An aspartate on an exposed helix marked the binding site on the target, a 4a-hydroxytetrahydrobiopterin dehydratase from an unclassified member of the Flavobacteriaceae. The binder was a 119-residue nanobody (VHH). Nothing was measured experimentally; all structures and binding effects were computational predictions.

Target sequence: MEPLKRKYSFSSFEEAIVFIDQVAPIFSRENHHPQITNFYNTVEFVYFTTSANNTVTELDHKIANEVESSYKTLIRQS

Starting nanobody: QVQLQESGGGLVQSGGSLRLSCAASRNISSLLAMGWYRQAPGNQRELVASILSDGKTLYVDSVKGRFTISRDIAENTVYLQMNSLNPEDTAVYYCKGILLTREGLGAYWGKGTQVTVSS

The predicted pose of the binder on its target:
């Protein structure tokens, strides 16, 4: 089974951090947290469920889609 | 330690305007970002607008073109100009500051200010 990974790019480190901050409440609400990796202006989320033998569940897809929607609604202006 | 104080909330008719202010206890240019979040009853607190350390701004789709975030570095204050308000903008608005330290990322919140938009 392929892991569920989503990678997002931003114009700066600061924007990447603001995005992580924006979506963090989703994980807390569901008490279900992905692996989050930030490298400079990128953020990667890896979704899986440890209680399901590290497989990808419906909850992982729900959370991943919600994060994706948040990314799409964010409008950048300088 | 960062202390934030919001002001400018209130009751306004649909189509009206309000300007929120957030005074910070330290130099706002040293923060990674400052922003406005809002929470309507029964909803999660959500980002509205953010201003980054370099002055670049971010907005969510629902407020773009109606809201403008700005700052006055000399006054250590961030503003949210809210125009063309509608009842869906009714929420408690919170100021948030993000600071990166040796110990990690810190988040600091104001107490919130109520904005109520009547139809």

Residues were numbered sequentially along each chain, not by an antibody scheme. The aspartate, Asp21, shared a target helix with Phe13, Glu14, Glu15, Ile17, Val18 and Gln22. In the starting model, it formed a salt bridge with binder Lys96 and a hydrogen bond with binder Tyr37, while leucines from all three CDR loops lay against the helix. CDR2 and the adjoining framework also paired, backbone to backbone, with the target's C-terminal segment at Thr73, Ile75 and Gln77.

At each step, a script mutated the best design so far, termed the parent, and the variant was compared with it.

## Step 1: positions 99 and 107

Predicted affinity with Leu99→Gly and Ala107→Ser showed no real departure from that of the parent. Neither CDR3 position touched the target consistently before or after mutation, which probably explained the tolerance. Binder Leu32 lost its contact with target Ile17, and binder Leu100 its contact with target Phe13, at no evident cost. The starting design remained the parent.

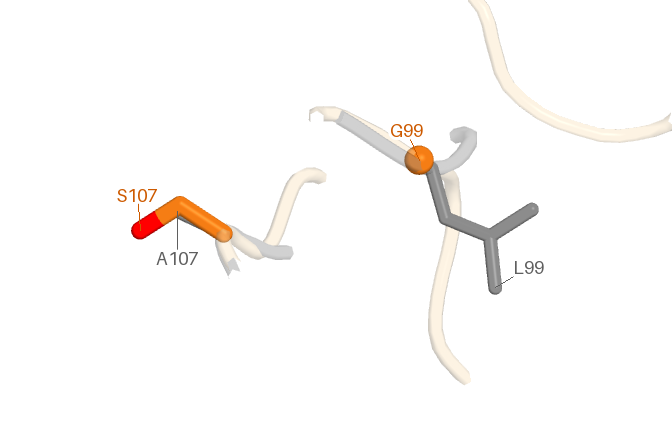
Leu99→Gly and Ala107→Ser, with old side chains in gray and new ones in orange; target residues, blue in the close-ups, were too distant to be drawn here. Only one of the repeated predictions is pictured each time, with dashes for its possible hydrogen bonds; the text goes by what most predictions agree on, which may be fewer bonds.

## Step 2: positions 32, 50 and 53

When Leu32→Lys, Ser50→Glu and Ser53→Tyr were introduced, the computed verdict was impaired binding. In the parent, Leu32 of CDR1 rested against target Phe13, Glu14 and Ile17, while Ser50 and Ser53 of CDR2 only grazed target Val18 and Glu14, respectively. The variant could not be placed reliably on the target. A charge beside nonpolar Val18 or a bulky ring beside Glu14 may have been hard to accommodate, but the effects were not separable. The variant was discarded.

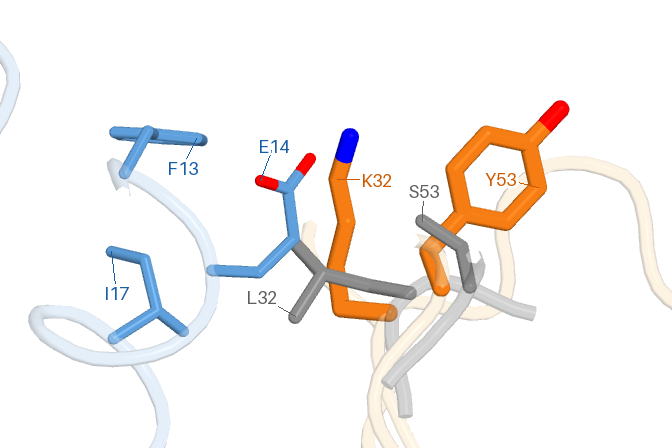
Binder Leu32→Lys and Ser53→Tyr, shown with target Phe13, Glu14 and Ile17.

## Step 3: positions 57 and 59

The Thr57→Arg, Tyr59→Phe variant was predicted to bind about as well as the parent. Both CDR2 positions kept their main-chain hydrogen bonds, 57 to target Gln77 and 59 to target Ile75, and the phenylalanine lay against Gln77 as the tyrosine had. Backbone pairing can survive a change of side chain, and the tyrosine hydroxyl appeared dispensable. The parent was unchanged.

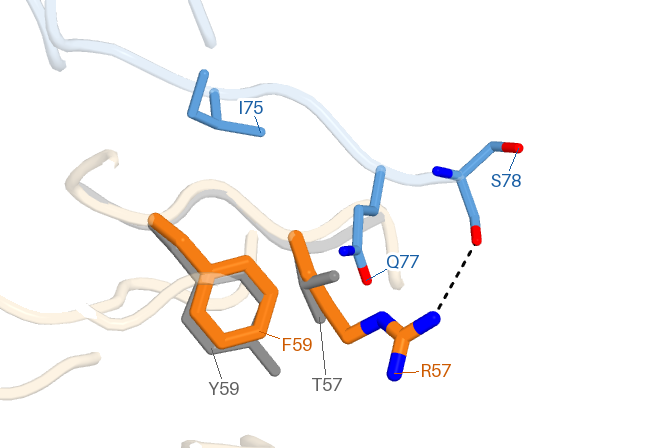
Binder Thr57→Arg and Tyr59→Phe, shown with target Ile75, Gln77 and Ser78.

## Step 4: positions 53 and 58

Set against the parent, the Ser53→Tyr, Leu58→Thr variant was modelled as the weaker binder. Binder Leu58 had bridged the two parts of the site, touching target Glu15 and Val18 on the helix and Arg76 near the C terminus. No dependable binding mode emerged for the variant. A shorter, more polar threonine would plausibly fill that space less well, although Tyr53, also present in step 2, could equally have been responsible. Neither mutation was kept.

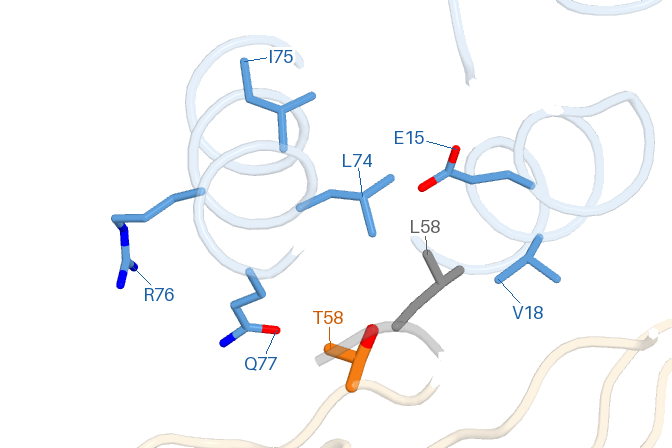
Binder Leu58→Thr, shown with target Glu15, Val18 and Leu74 through Gln77.

## Step 5: positions 52, 57 and 59

Predicted binding worsened with Leu52→Lys, Thr57→Ile and Tyr59→Trp. In the parent, Leu52 of CDR2 lay against target Glu14 and Glu15, and positions 57 and 59 paired with the target backbone. The variant's placement was uncertain, so new contacts could not be assigned. Lysine might have been expected to suit two glutamates, but any such benefit did not rescue this combination, in which the large tryptophan may also have interfered. The parent was retained.

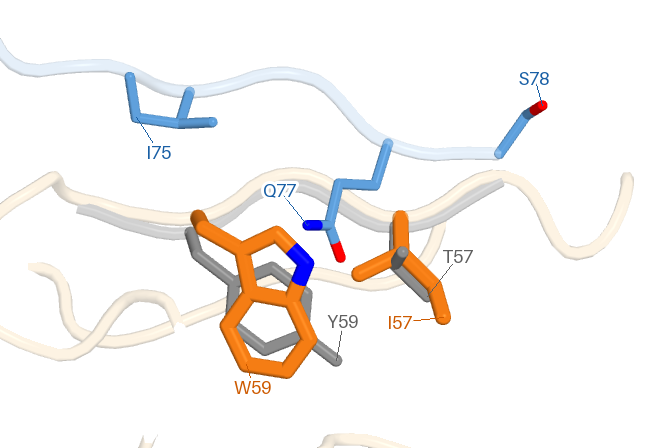
Binder Thr57→Ile and Tyr59→Trp, laid onto the parent's pose, with target Ile75, Gln77 and Ser78.

## Step 6: positions 52, 56 and 98

The variant carrying Leu52→Tyr, Lys56→Val and Ile98→Leu was predicted to lose affinity. Besides replacing the leucine beside target Glu14 and Glu15, it altered binder Lys56, which had touched target Ser78, and binder Ile98, which had touched target Asp21. No trustworthy complex was obtained. The ring at 52 may have fitted poorly against the helix, but the loss could not be traced to one mutation. The variant was dropped.

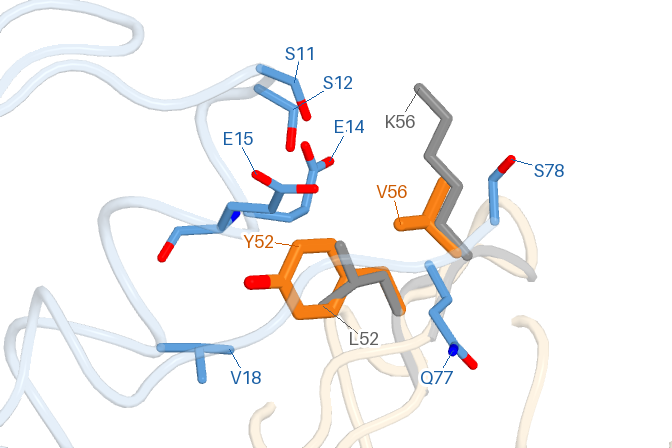
Binder Leu52→Tyr and Lys56→Val, laid onto the parent's pose, with target residues including Glu14, Glu15 and Ser78.

## Step 7: positions 52 and 59

Computed affinity with Leu52→Gly and Tyr59→Phe declined from that of the parent. The variant again lacked a well-defined position on the target. Because Phe59 had been tolerated in step 3, glycine was the likelier cause: it removed the side chain that had covered target Glu14 and Glu15, and may have loosened CDR2. The starting design stayed as parent.

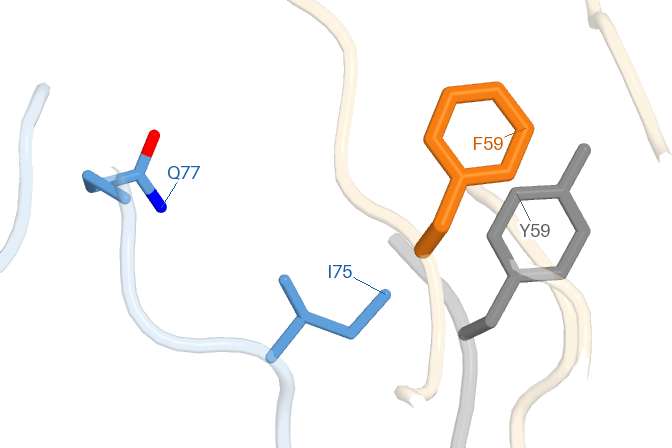
Binder Tyr59→Phe, shown with target Ile75 and Gln77.

## Step 8: positions 32 and 98

With Leu32→Asn and Ile98→Leu in place, the predicted verdict was improved binding. Binder Asn32 gave up the leucine's contacts with target Phe13 and Ile17, but stayed against Glu14 and hydrogen-bonded to it, as suits an amide beside a carboxylate. The backbone of binder Ser53 also gained a hydrogen bond to Glu14. In CDR3, Leu98 kept the contact with target Asp21 and reached Val18, a natural partner for an aliphatic side chain.

Either mutation could have driven the gain, and the result suggested that Leu98 had not been the main liability in step 6. This variant became the parent.

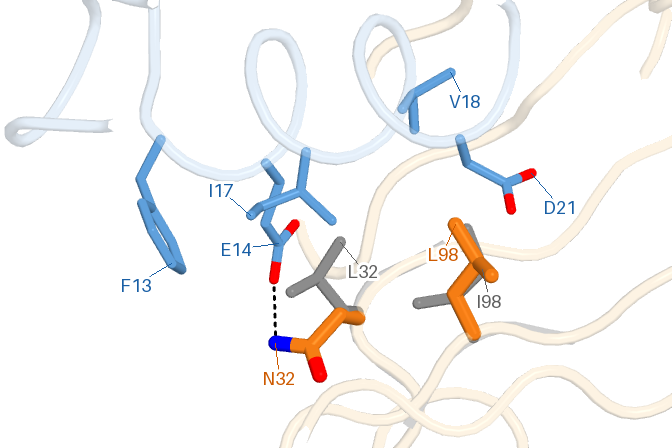
Binder Leu32→Asn and Ile98→Leu, shown with target Phe13, Glu14, Ile17, Val18 and Asp21.

## Step 9: positions 96 and 105

The Lys96→Arg, Leu105→Tyr variant was expected to bind better than its parent. Binder Arg96 preserved the salt bridge to target Asp21, and Tyr105 exchanged the leucine's contact with target Ile17 for a hydrogen bond to the same aspartate. Binder Leu100 now lay against Ile17, and framework Tyr37 gained hydrogen bonds to the target backbone at Asp21 and Gln22. A fuller set of donors around the carboxylate was a plausible reason for the gain. Both mutations were carried forward.

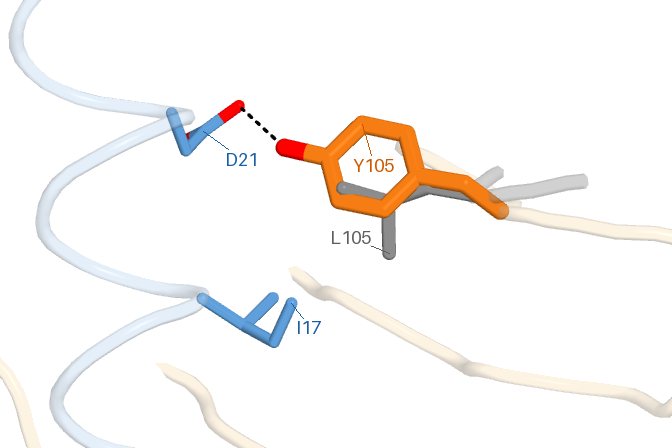
Binder Leu105→Tyr, shown with target Ile17 and Asp21.

## Step 10: positions 58, 98 and 105

Compared with the parent, the Leu58→Val, Leu98→Gly, Tyr105→Arg variant was predicted to bind far more weakly. Both binder leucines had rested on target Val18, and Tyr105 had hydrogen-bonded to target Asp21. No reliable arrangement of the two proteins was found. Shortening one leucine and removing the other side chain probably uncovered Val18, while a second arginine near Asp21 could have repelled binder Arg96. None of the mutations was adopted.

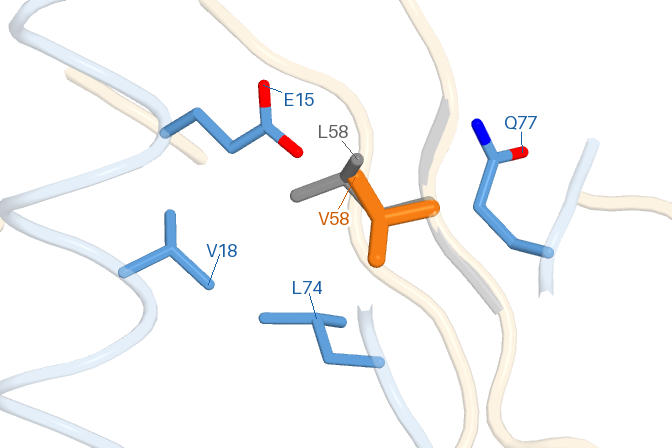
Binder Leu58→Val, laid onto the parent's pose, with target Glu15, Val18, Leu74 and Gln77.

## Step 11: positions 52 and 105

Modelled binding worsened with Leu52→Ile and Tyr105→Pro. Binder Ile52 still touched target Glu14 but no longer Glu15. Pro105, which has no hydrogen-bond donor, lost the bond to target Asp21 and made no lasting contact. Binder Asn32 and the Ser53 backbone also lost their hold on Glu14, possibly because isoleucine's earlier branching shifted the neighboring loops. Both acidic anchors thus lost partners, and the parent was kept.

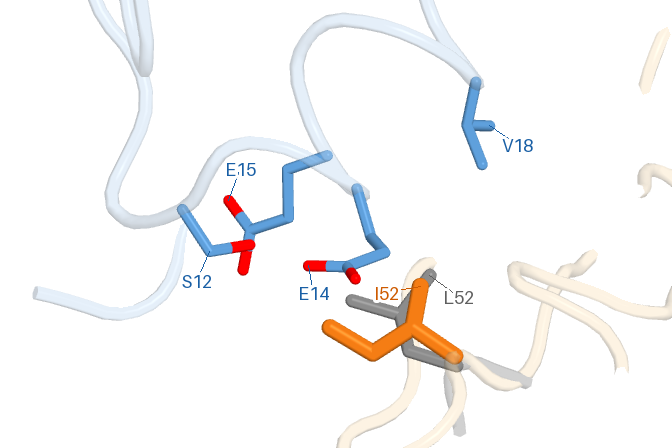
Binder Leu52→Ile, shown with target Ser12, Glu14, Glu15 and Val18.

## Step 12: positions 52 and 100

The Leu52→Tyr, Leu100→Tyr variant was predicted to lose a great deal of affinity. In the parent, Leu52 covered target Glu14 and Glu15, and Leu100 of CDR3 sat on the hydrophobic target pair Phe13 and Ile17. The variant could not be positioned with confidence. Two larger, hydroxyl-bearing rings may have prevented a close approach to the helix, and Tyr52 had also featured in the decline at step 6. The variant was set aside.

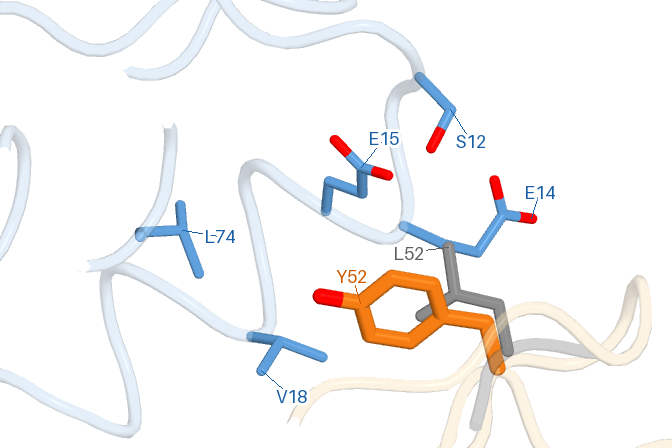
Binder Leu52→Tyr, shown with target Ser12, Glu14, Glu15, Val18 and Leu74.

## Step 13: positions 50, 52 and 54

Predicted affinity with Ser50→Thr, Leu52→Phe and Asp54→Leu fell far below that of the parent. In this parent, Ser50 sat against target Val18, Leu52 against target Glu14 and Glu15, and Asp54 just within reach of Glu14. The variant gave no credible binding geometry, perhaps because added bulk crowded CDR2 against the helix. Smaller, larger, charged and isomeric replacements of Leu52 had all accompanied losses, suggesting a specific requirement for leucine, although none was tested alone. The parent stood.

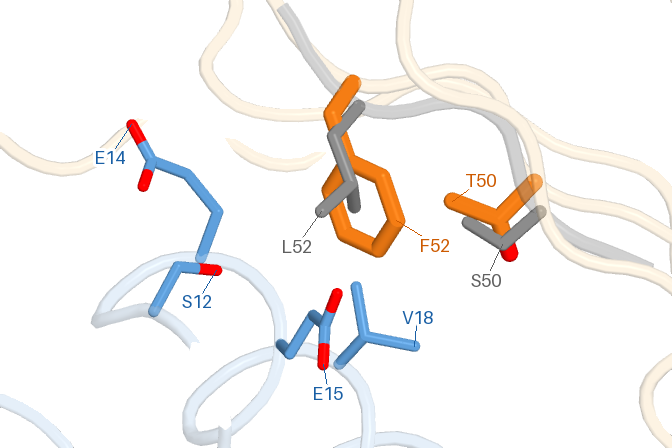
Binder Ser50→Thr and Leu52→Phe, shown with target Ser12, Glu14, Glu15 and Val18.

## Step 14: positions 57, 59 and 107

When Thr57→Gly, Tyr59→Asn and Ala107→Gly were introduced, the computed verdict was an improvement. In the parent, backbone pairing at these CDR2 positions had lapsed: Thr57 only brushed target Gln77, and Tyr59 merely rested against it. Gly57 restored the main-chain hydrogen bond to Gln77, and Asn59 restored the one to target Ile75 while also touching and hydrogen-bonding to Gln77. The backbone of framework Ile69 gained a bond to Gln77 as binder Lys64 lost contact with it. Gly107 remained clear of the target.

The smaller side chains may have let Gln77 settle closer to polar partners, though no mutation could be credited individually. All three entered the new parent.

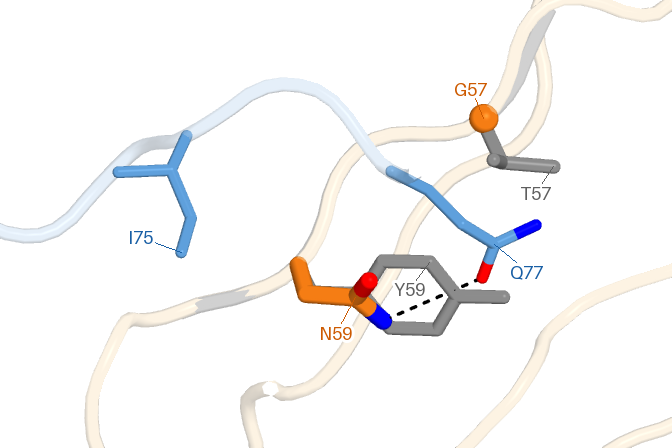
Binder Thr57→Gly and Tyr59→Asn, shown with target Ile75 and Gln77.

## Step 15: positions 31, 32 and 56

The Leu31→Phe, Asn32→Leu, Lys56→Arg variant was predicted to bind about as well as the parent. Binder position 31 stayed off the interface. Leu32 regained contact with target Phe13 and still touched Glu14, but the hydrogen bonds from binder positions 32 and 53 to Glu14 disappeared, as did the contact of binder Leu58 with target Val18. Arg56, replacing a lysine that had no stable contact in this parent, hydrogen-bonded to target Ser11 and Ser12 but approached the like charge of target Arg76. Gains and losses apparently cancelled, and the parent was retained.

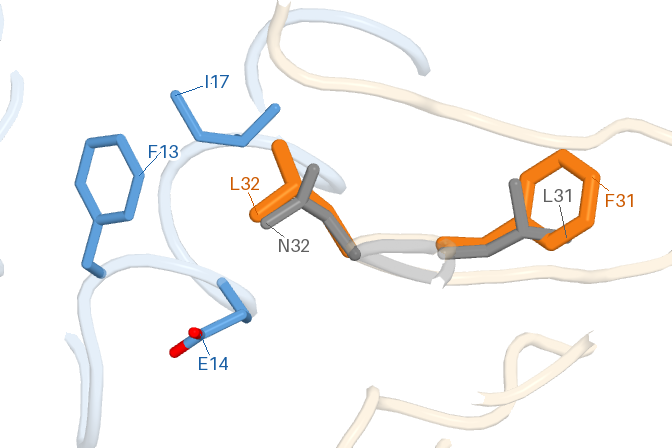
Binder Leu31→Phe and Asn32→Leu, shown with target Phe13, Glu14 and Ile17.

## Step 16: positions 59 and 96

Relative to the parent, the Asn59→Tyr, Arg96→Lys variant was modelled as a much weaker binder. Both mutations restored starting residues. Lys96 still formed the salt bridge with target Asp21, and Tyr59 still paired with the backbone of target Ile75 and touched Gln77. However, the hydrogen bonds to Gln77 from binder positions 59 and 69 were lost, along with the contacts of binder Ser50 with target Val18 and binder Leu58 with target Leu74. The ring may have displaced the C-terminal segment, but a contribution from the lysine could not be excluded. The variant was not kept.

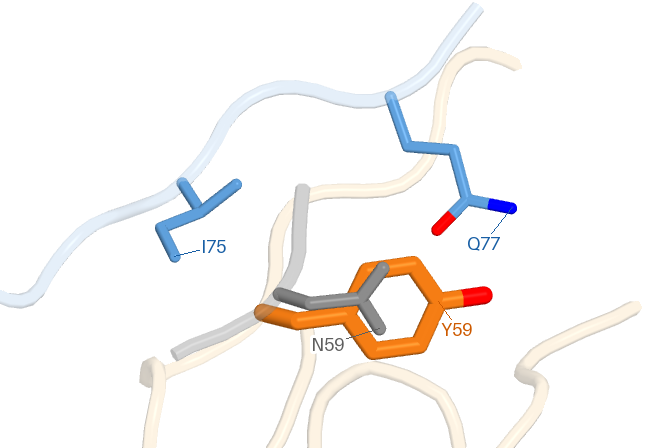
Binder Asn59→Tyr, shown with target Ile75 and Gln77.

## The final design and the target's preferences

The best design overall came from step 14 and carried Leu32→Asn, Thr57→Gly, Tyr59→Asn, Lys96→Arg, Ile98→Leu, Leu105→Tyr and Ala107→Gly. It was predicted to bind far better than the starting nanobody, with a confidently modelled interface.

Final nanobody: QVQLQESGGGLVQSGGSLRLSCAASRNISSLNAMGWYRQAPGNQRELVASILSDGKGLNVDSVKGRFTISRDIAENTVYLQMNSLNPEDTAVYYCRGLLLTREGYGGYWGKGTQVTVSS

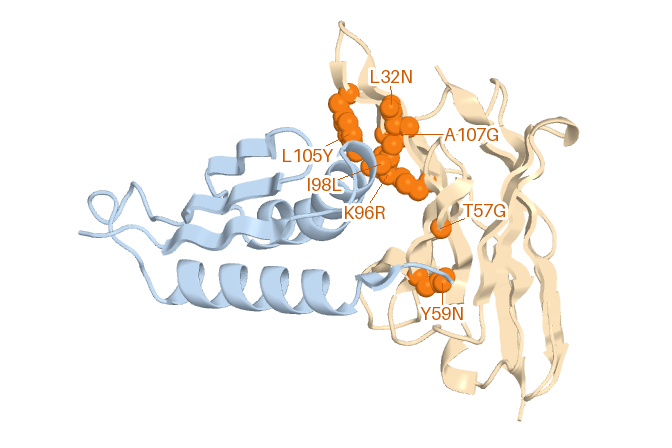
The final complex, with the target in pale blue, the binder in pale orange and side chains that differ from the start as orange spheres.

The predictions favored hydrogen-bond donors around the helix's acidic anchors. Target Asp21 was best served by binder Arg96 together with Tyr37 and Tyr105. Target Glu14 was engaged by binder Asn32 and Ser53, although leucine at 32 was tolerated in one combination. Around these polar contacts, the models favored binder leucines: Leu52 over target Glu14 and Glu15, Leu58 and Leu98 on Val18, and Leu100 on Phe13 and Ile17.

Along the target's C-terminal segment, the predictions favored backbone pairing through binder Gly57, Asn59 and Asp61, with a compact amide at 59 to hydrogen-bond to target Gln77. Framework contacts, from binder Gln44 to target Arg29 and from binder Leu47 to target Gln22, persisted but were never tested.

Because mutations were always made in groups, the cautions rested on inference. The predictions argued against replacing binder Leu52, shortening Leu58 or Leu98, enlarging Ser50, placing rings at 53 or 100, giving up the Tyr105 hydroxyl, and reverting Asn59 and Arg96 together.